Reshaping a nanobody against a sigma-70 region 2 domain protein

The target is an RNA polymerase sigma-70 region 2 domain-containing protein, possibly just one domain of it. Its site is largely helical, with adjoining loops, and mixes hydrophobic, polar and charged side chains.

Target sequence: MSRFQKNTTRKEAFKEIIDNYSRKLYCFLRKLGIDHEDIDELIQDVFLKLWRTEIFKSAIDLALYHLTAMHAMVFLEKAMVQVNGLTSKELMIIILKDQEEFNLTQIAQIMTSSVDEIRRIFEWACLRSINRIYKISKYGTHA

Starting nanobody (VHH): QVQLVESGGGLVQPGRSLRLSCAASGYTFAALLLAWYRQAPGKQRELVASILFYGSTDYADSVKGRFTISRDNGKNTVYLQMNSLKPEDTAVYYCNVEGDEYWGQGTQVTVSS

Folding the sequences together gives this model.
């Protein structure tokens, strides 16, 4: 196989990954409260790192979400972003579980943490978040 | 400051073994993916093996069955056990963290009679 043919095949596989995941990652970052201008840069950095890792196998979605979450965590912590009184880490875990539909084992892999730590944070943050959302949704916007 | 320190290389005869180590420091989070690359003179750097935080591994076809990647998550350290070494394994070996553009000095492995 010539080097030219290898690069073409690799580029085609990578383009398919970009096409399959760009919208998912964009929506994920929007759910975290990150503005459009910042999202494009974050996603470009994520795909560049993925290209360098040469990973195109069964762990691709975990790798993409890990890279995306870690880049996003740095941004959220610098901007001191909080949603409904949640820390950046709490928000990240809730969005990964409830919106991106990962199980707690997968979230532990994404966040390179223990399952027990992720479970503890999720259960506590979920109760806090649900209570605030329920109160706001039931009675509308408070004055 | 990110630092990568590869070690364990040397000159060995064909059929012998070496164990490489790489310590990564300066990263805020434990790496999901650690990898070994190698670069022979006049060639491009190529992926040799990779390992995920929970142990799933992948290998280049040329080293399957001979090389074993492992990691110590508590130390953010990756290892490469290289058995049945061949002259074509001669290269500078580098570790990499999650496709970061930062690279260490590498460690030379030379397999020769």

Numbering is sequential along each chain and follows no antibody scheme. All structures and outcomes here come from comparing computer predictions, and none is measured.

At the start, the binder's CDR1 lays F29 on target M70 and M73, and L32 on target L62, A63, H66 and T112. CDR2 reaches target Q109 and T112, CDR3 meets target R52 and H66, and framework Y37 and L47 touch target R52 and E54. This design is the initial running best, and each swap below is made in the binder.

If the binder takes on L52S and G99S, its engagement with the target will likely be severely impaired. No reliable pose emerges. L52 in CDR2 only grazes target A59, whereas the backbone of G99 in CDR3 hydrogen-bonds to target R52. Glycine allows backbone angles that serine finds costly, which may matter here, though the two swaps cannot be separated.

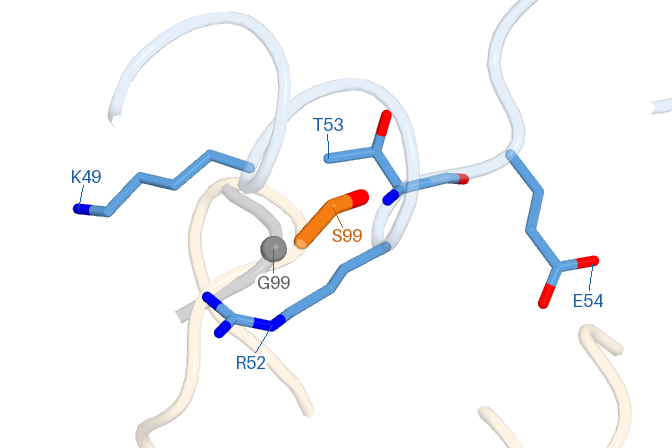
G99S overlaid on the earlier pose near target K49, R52, T53 and E54, with old side chains gray, new ones orange and target residues blue. Dashes in these pictures mark polar contacts in a single prediction; some don't hold up in repeat predictions, and the text doesn't count them.

The variant with L32I and L33N is predicted to perform far worse than the running best. Both CDR1 leucines pack against the target, L32 around H66 and L33 on T53 and I55, and the variant has no dependable placement. Isoleucine branches closer to the backbone and asparagine is polar, so either could spoil that fit.

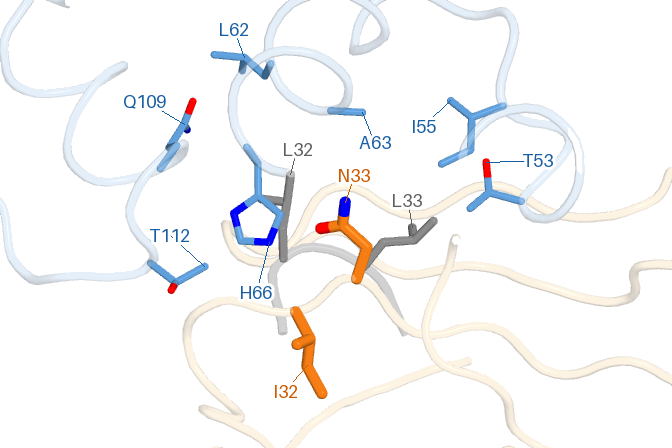
L32I and L33N overlaid on the earlier pose beside target T53, I55, L62, A63 and H66.

My guess from the modelling is that L32N, L33V and G99E together weaken binding greatly. The complex becomes uncertain. Asparagine puts an amide on the largely hydrophobic patch under L32, valine shortens the reach toward target I55, and glutamate adds bulk where the backbone meets target R52. Any of these could be responsible.

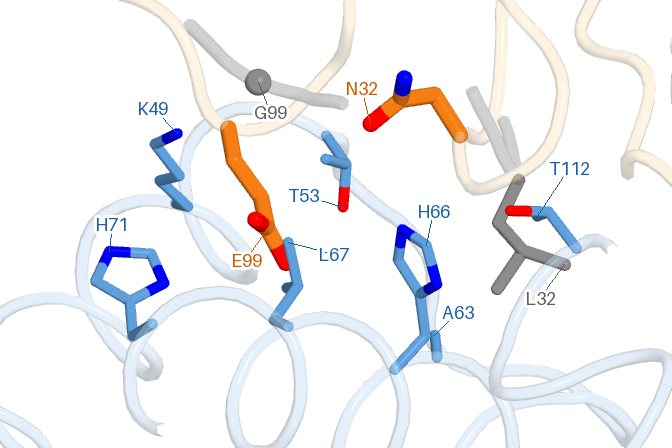
L32N and G99E overlaid on the earlier pose among target K49, T53, A63, H66 and L67.

With Y54M and E98D, predicted engagement is about preserved. Methionine in CDR2 packs on target Q109 as tyrosine does, while the shorter acid in CDR3 leaves target H66 for a salt bridge with target K49. The pose shifts: binder F29 gains target H71 and V74, the A30 backbone trades target T112 for H66, and L32 and L33 lose target T112 and I55 respectively. Gains and losses seem to cancel, and the starting design stays.

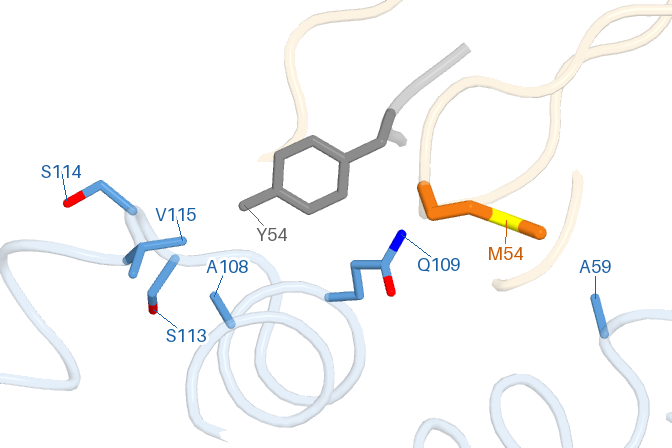
Y54M beside target A108, Q109 and S113.

The F53W and E98V variant is expected to fall well below the running best. It finds no convincing pose. Tryptophan needs more room than the phenylalanine resting on target T112, and valine's side chain cannot make glutamate's hydrogen bond to target H66. Crowding and the loss of a polar partner are both plausible causes.

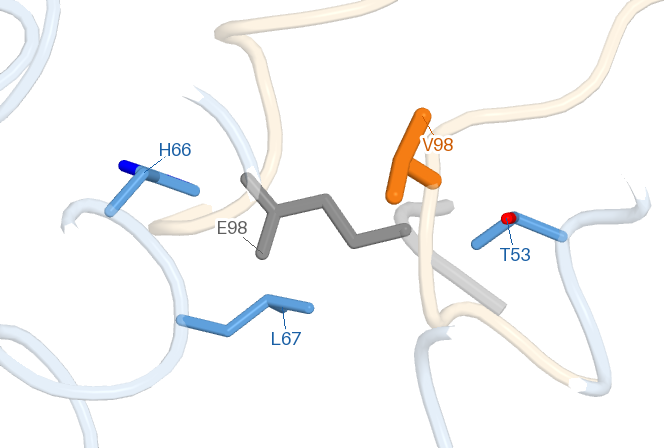
E98V near target T53, H66 and L67.

I expect L52D, Y54D and D58N to weaken binding sharply. Of these CDR2 positions, only Y54 has a substantial contact, with target Q109; L52 brushes target A59 and D58 has no consistent partner. The variant is not placed reliably, perhaps because two hydrophobic side chains become small acids that are costly to shield from water.

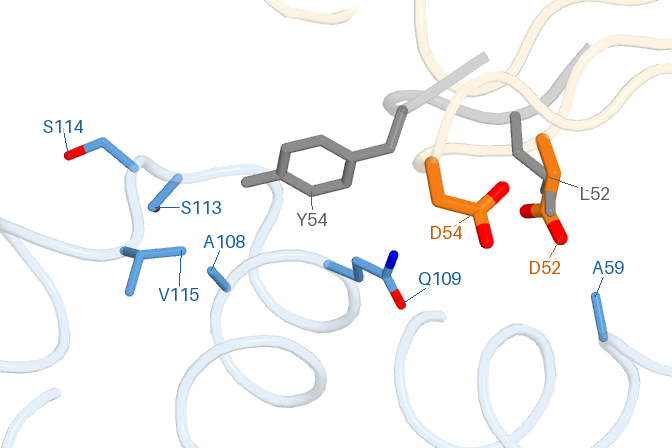
Y54D and L52D overlaid on the earlier pose near target A59, A108 and Q109.

If the binder takes on L52I and Y54N, its engagement will likely be badly impaired. Although no charge changes, the pose is uncertain. Asparagine may be too short to replace tyrosine against target Q109, or isoleucine's branching may disturb CDR2, even though L52 hardly meets the target.

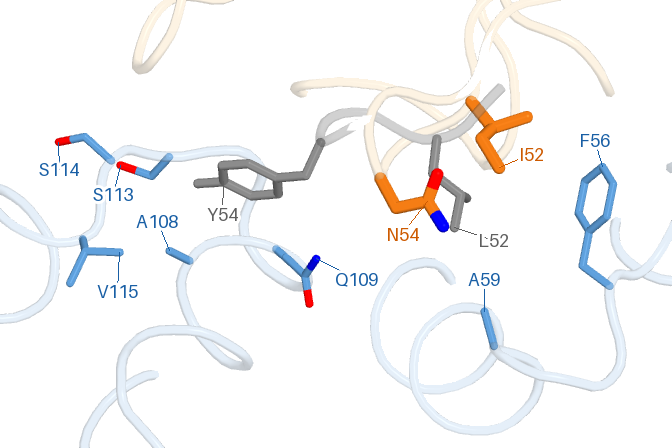
Y54N and L52I near target F56, A59 and Q109.

The Y54Q and E98D variant is predicted to perform better than the running best. Glutamine keeps the packing on target Q109, and D98 keeps the hydrogen bond to target H66 while packing on target L67. Binder F53 gains target S113, and L32 loses target T112. The earlier Y54M variant also carries D98, so in that background glutamine does better than methionine, perhaps because its amide suits this polar edge. Both swaps are carried forward.

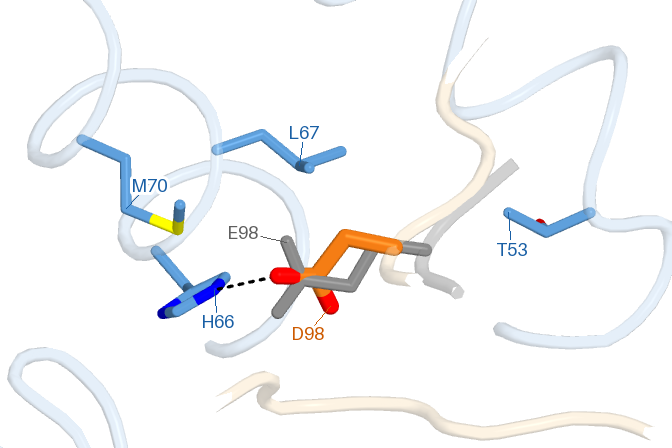
E98D among target T53, H66, L67 and M70.

My guess is that L32I, L33F and L52H cost a great deal of predicted affinity. In the running best, L32 rests on target A63 and H66, L33 lies on target T53, I55 and F56, and L52 has no lasting contact. The variant has no trustworthy pose. Hydrophobicity is retained at 32 and 33, so shape may be the trouble, unless the histidine upsets CDR2.

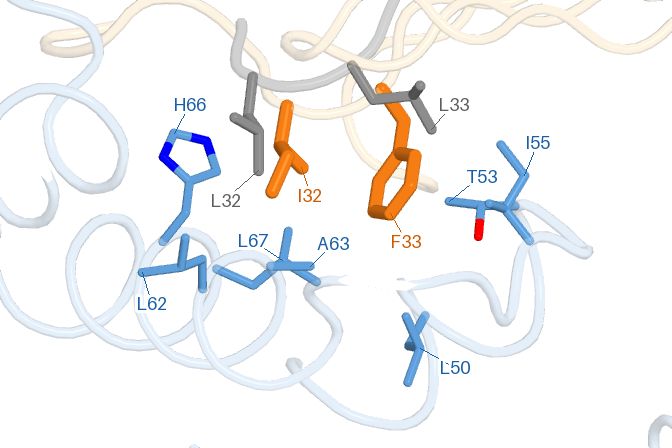
L32I and L33F near target T53, I55, A63 and H66.

With L33N and L52E, engagement will likely be much impaired. The binder no longer settles in a clear position. Asparagine is a poor chemical match for target I55 and F56, which L33 covers. The glutamate replaces no stable contact, so any harm it does may come through its charge or the loop's conformation.

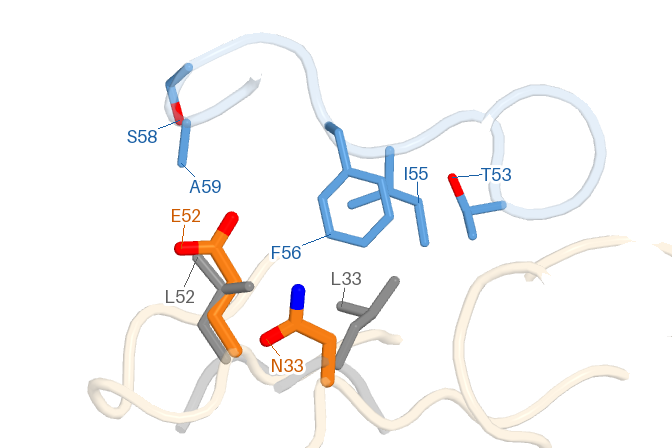
L33N and L52E overlaid on the earlier pose near target T53, I55, F56 and A59.

The variant with L32I, D98E and D100S is predicted to do far worse than the running best. Its placement is unresolved. D98E restores a residue that hydrogen-bonds to target H66 in the starting design, and D100 in CDR3 only skims target K49 and R52. I therefore suspect L32I, which recurs in such outcomes, though it is never tested alone.

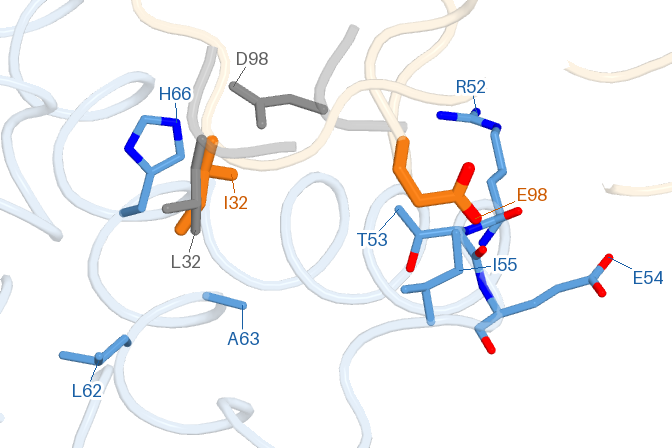
L32I and D98E overlaid on the earlier pose near target L62, A63 and H66.

I expect S50G and F53S to weaken binding severely. No credible pose is found. Serine removes the ring that covers target T112 and S113, the most obvious loss. S50 has no regular target partner, but glycine there could loosen the start of CDR2.

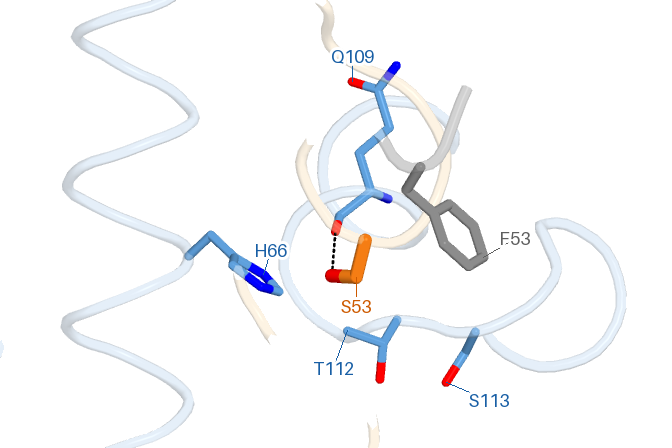
F53S beside target Q109, T112 and S113.

If the binder takes on A35E and S50I, its engagement will likely drop steeply. Neither original residue, in CDR1 and CDR2 respectively, touches the target consistently, so the contacts do not explain why the pose becomes uncertain. These positions may simply have little room for larger side chains.

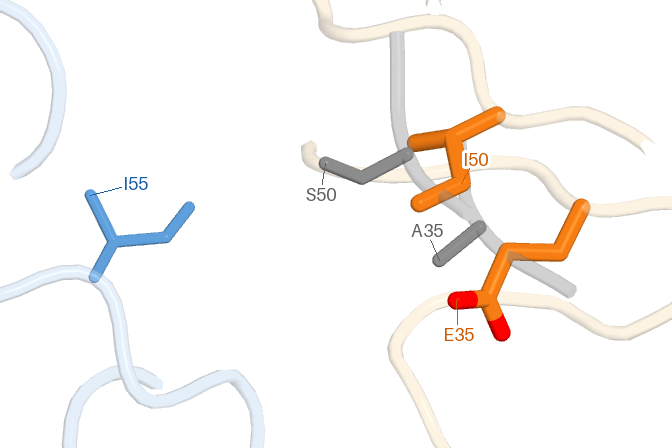
S50I and A35E with target I55.

The A30Q, A31L and G99Y variant is expected to fare much worse than the running best. It yields no reliable complex. The backbones of A30 and G99 hydrogen-bond to target T112 and R52 respectively, while A31 grazes target H66 and T112. Larger side chains might keep these loops from approaching closely enough.

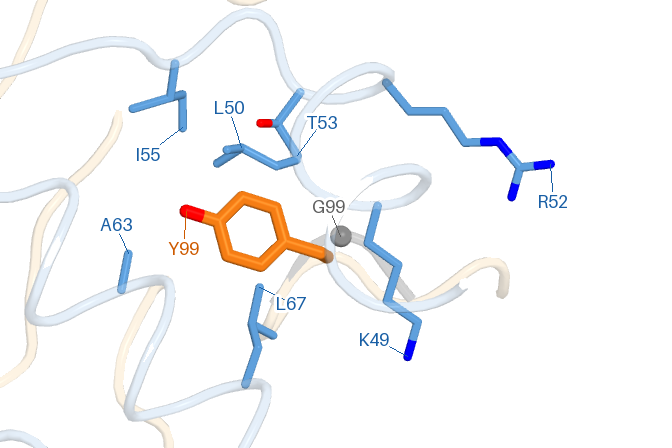
G99Y among target K49, R52, T53 and I55.

My guess is that A31P, Q54Y and E101D leave predicted binding about unchanged. P31 only brushes target T112. The restored tyrosine packs on target Q109 and hydrogen-bonds to the backbone of target S113, while D101 in CDR3 packs on target R52 without glutamate's salt bridge. Elsewhere, binder D100 gains a salt bridge to target K49, L32 regains target T112, and F53 loses target S113. The trade looks even, and none of these swaps is kept.

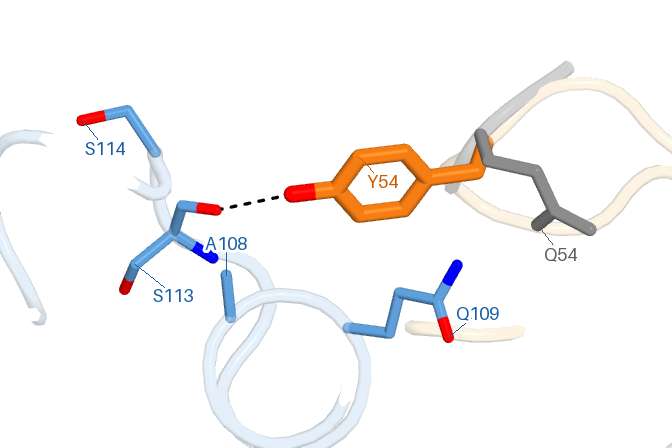
Q54Y beside target A108, Q109 and S113.

With A31P and D58E, engagement will likely be enhanced. Proline touches target H66 and T112 as lightly as alanine does, but its neighbour L32 regains target T112, as in the other A31P variant. The ring may steady CDR1. In CDR2, the longer E58 reaches target F56, where aspartate has no consistent contact. The credit cannot be divided, and both swaps join the running best.

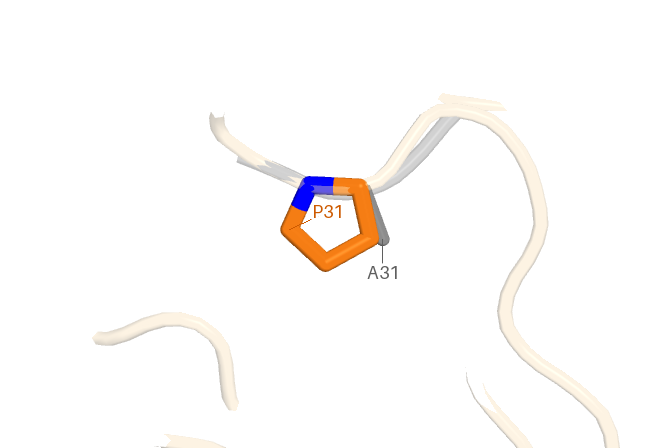
A31P, with no target residue close enough to be drawn.

The variant with A30P, L33I and D100N is predicted to outperform the running best. P30 keeps the backbone hydrogen bond to target T112 and adds packing there. I33 only grazes target T53, I55 and A63, a looser contact than leucine's, and N100 barely reaches target R52. Binder L32 moves from target T112 to Q109, and E58 leaves target F56. In the framework, Y37 gives up its hydrogen bond to the target R52 backbone and packs on target T53, while L47 gains a backbone hydrogen bond to target E54. Adjacent prolines may stiffen CDR1 in a useful shape, though no swap is isolated. All three are carried forward.

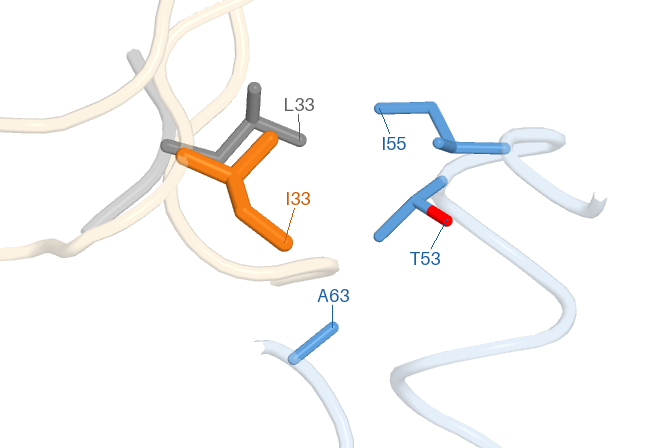
L33I near target T53, I55 and A63.

I expect L32K, G99S and E101T to weaken binding greatly. The pose becomes unreliable. Lysine brings a charge to where L32 packs on target L62, H66 and Q109, and its neighbourhood may not accommodate one. Serine alters the glycine whose backbone bonds to target R52, and threonine may be too short to pack on that arginine as E101 does.

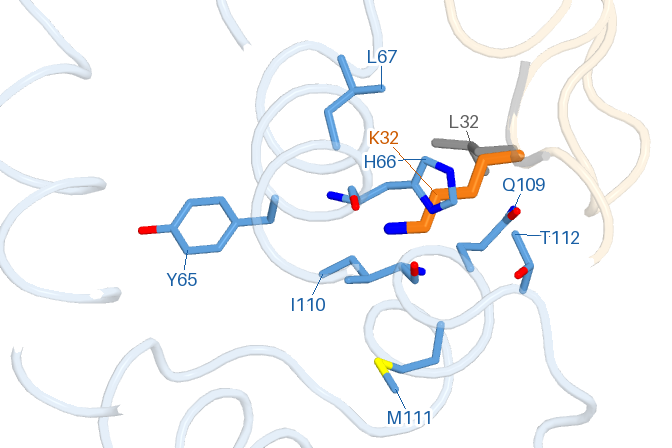
L32K overlaid on the earlier pose near target Y65, H66, L67 and Q109.

The best design overall carries A30P, A31P, L33I, Y54Q, D58E, E98D and D100N. It is predicted to bind far better than the start, with a confidently modelled interface.

Final sequence: QVQLVESGGGLVQPGRSLRLSCAASGYTFPPLILAWYRQAPGKQRELVASILFQGSTEYADSVKGRFTISRDNGKNTVYLQMNSLKPEDTAVYYCNVDGNEYWGQGTQVTVSS

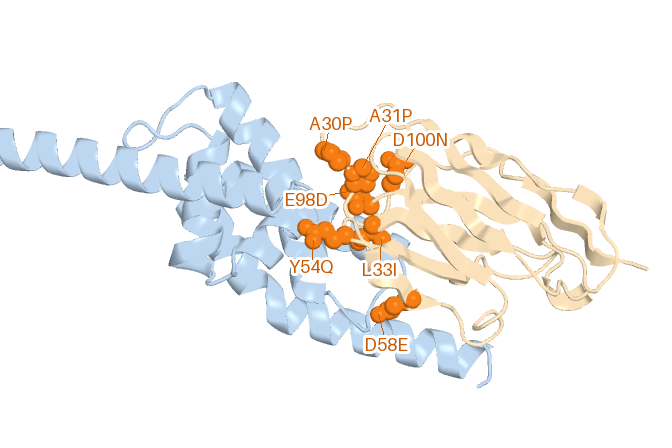
The whole final complex, with the target pale blue, the binder pale orange and side chains that differ from the start as orange spheres.

For this target, the predictions favor a compact, hydrophobic CDR1: F29 on target M70 and M73, proline at 30 against target T112 with another beside it, and leucine at 32 on target L62, H66 and Q109. Position 33 accepts leucine or isoleucine. In CDR2 they favor phenylalanine at 53 over target T112 and S113, and a fairly long, neutral residue at 54 against target Q109, with glutamine in the best design. There, S50 also packs on target I55 and E58 hydrogen-bonds to target S58. CDR3 does best with an acid at 98 bonding to target H66, glycine at 99 for the backbone bond to target R52, and E101 lying against that arginine. Framework Y37 and L47 hold target T53 and E54.

The predictions argue against replacing binder L32, F53 or G99, against short polar residues at 33 or 54, and against enlarging A35 and S50 together. Every variant that changes binder L52 also fares badly, despite its minimal contact. Because all these swaps come in combinations, each caution is an inference from the pattern.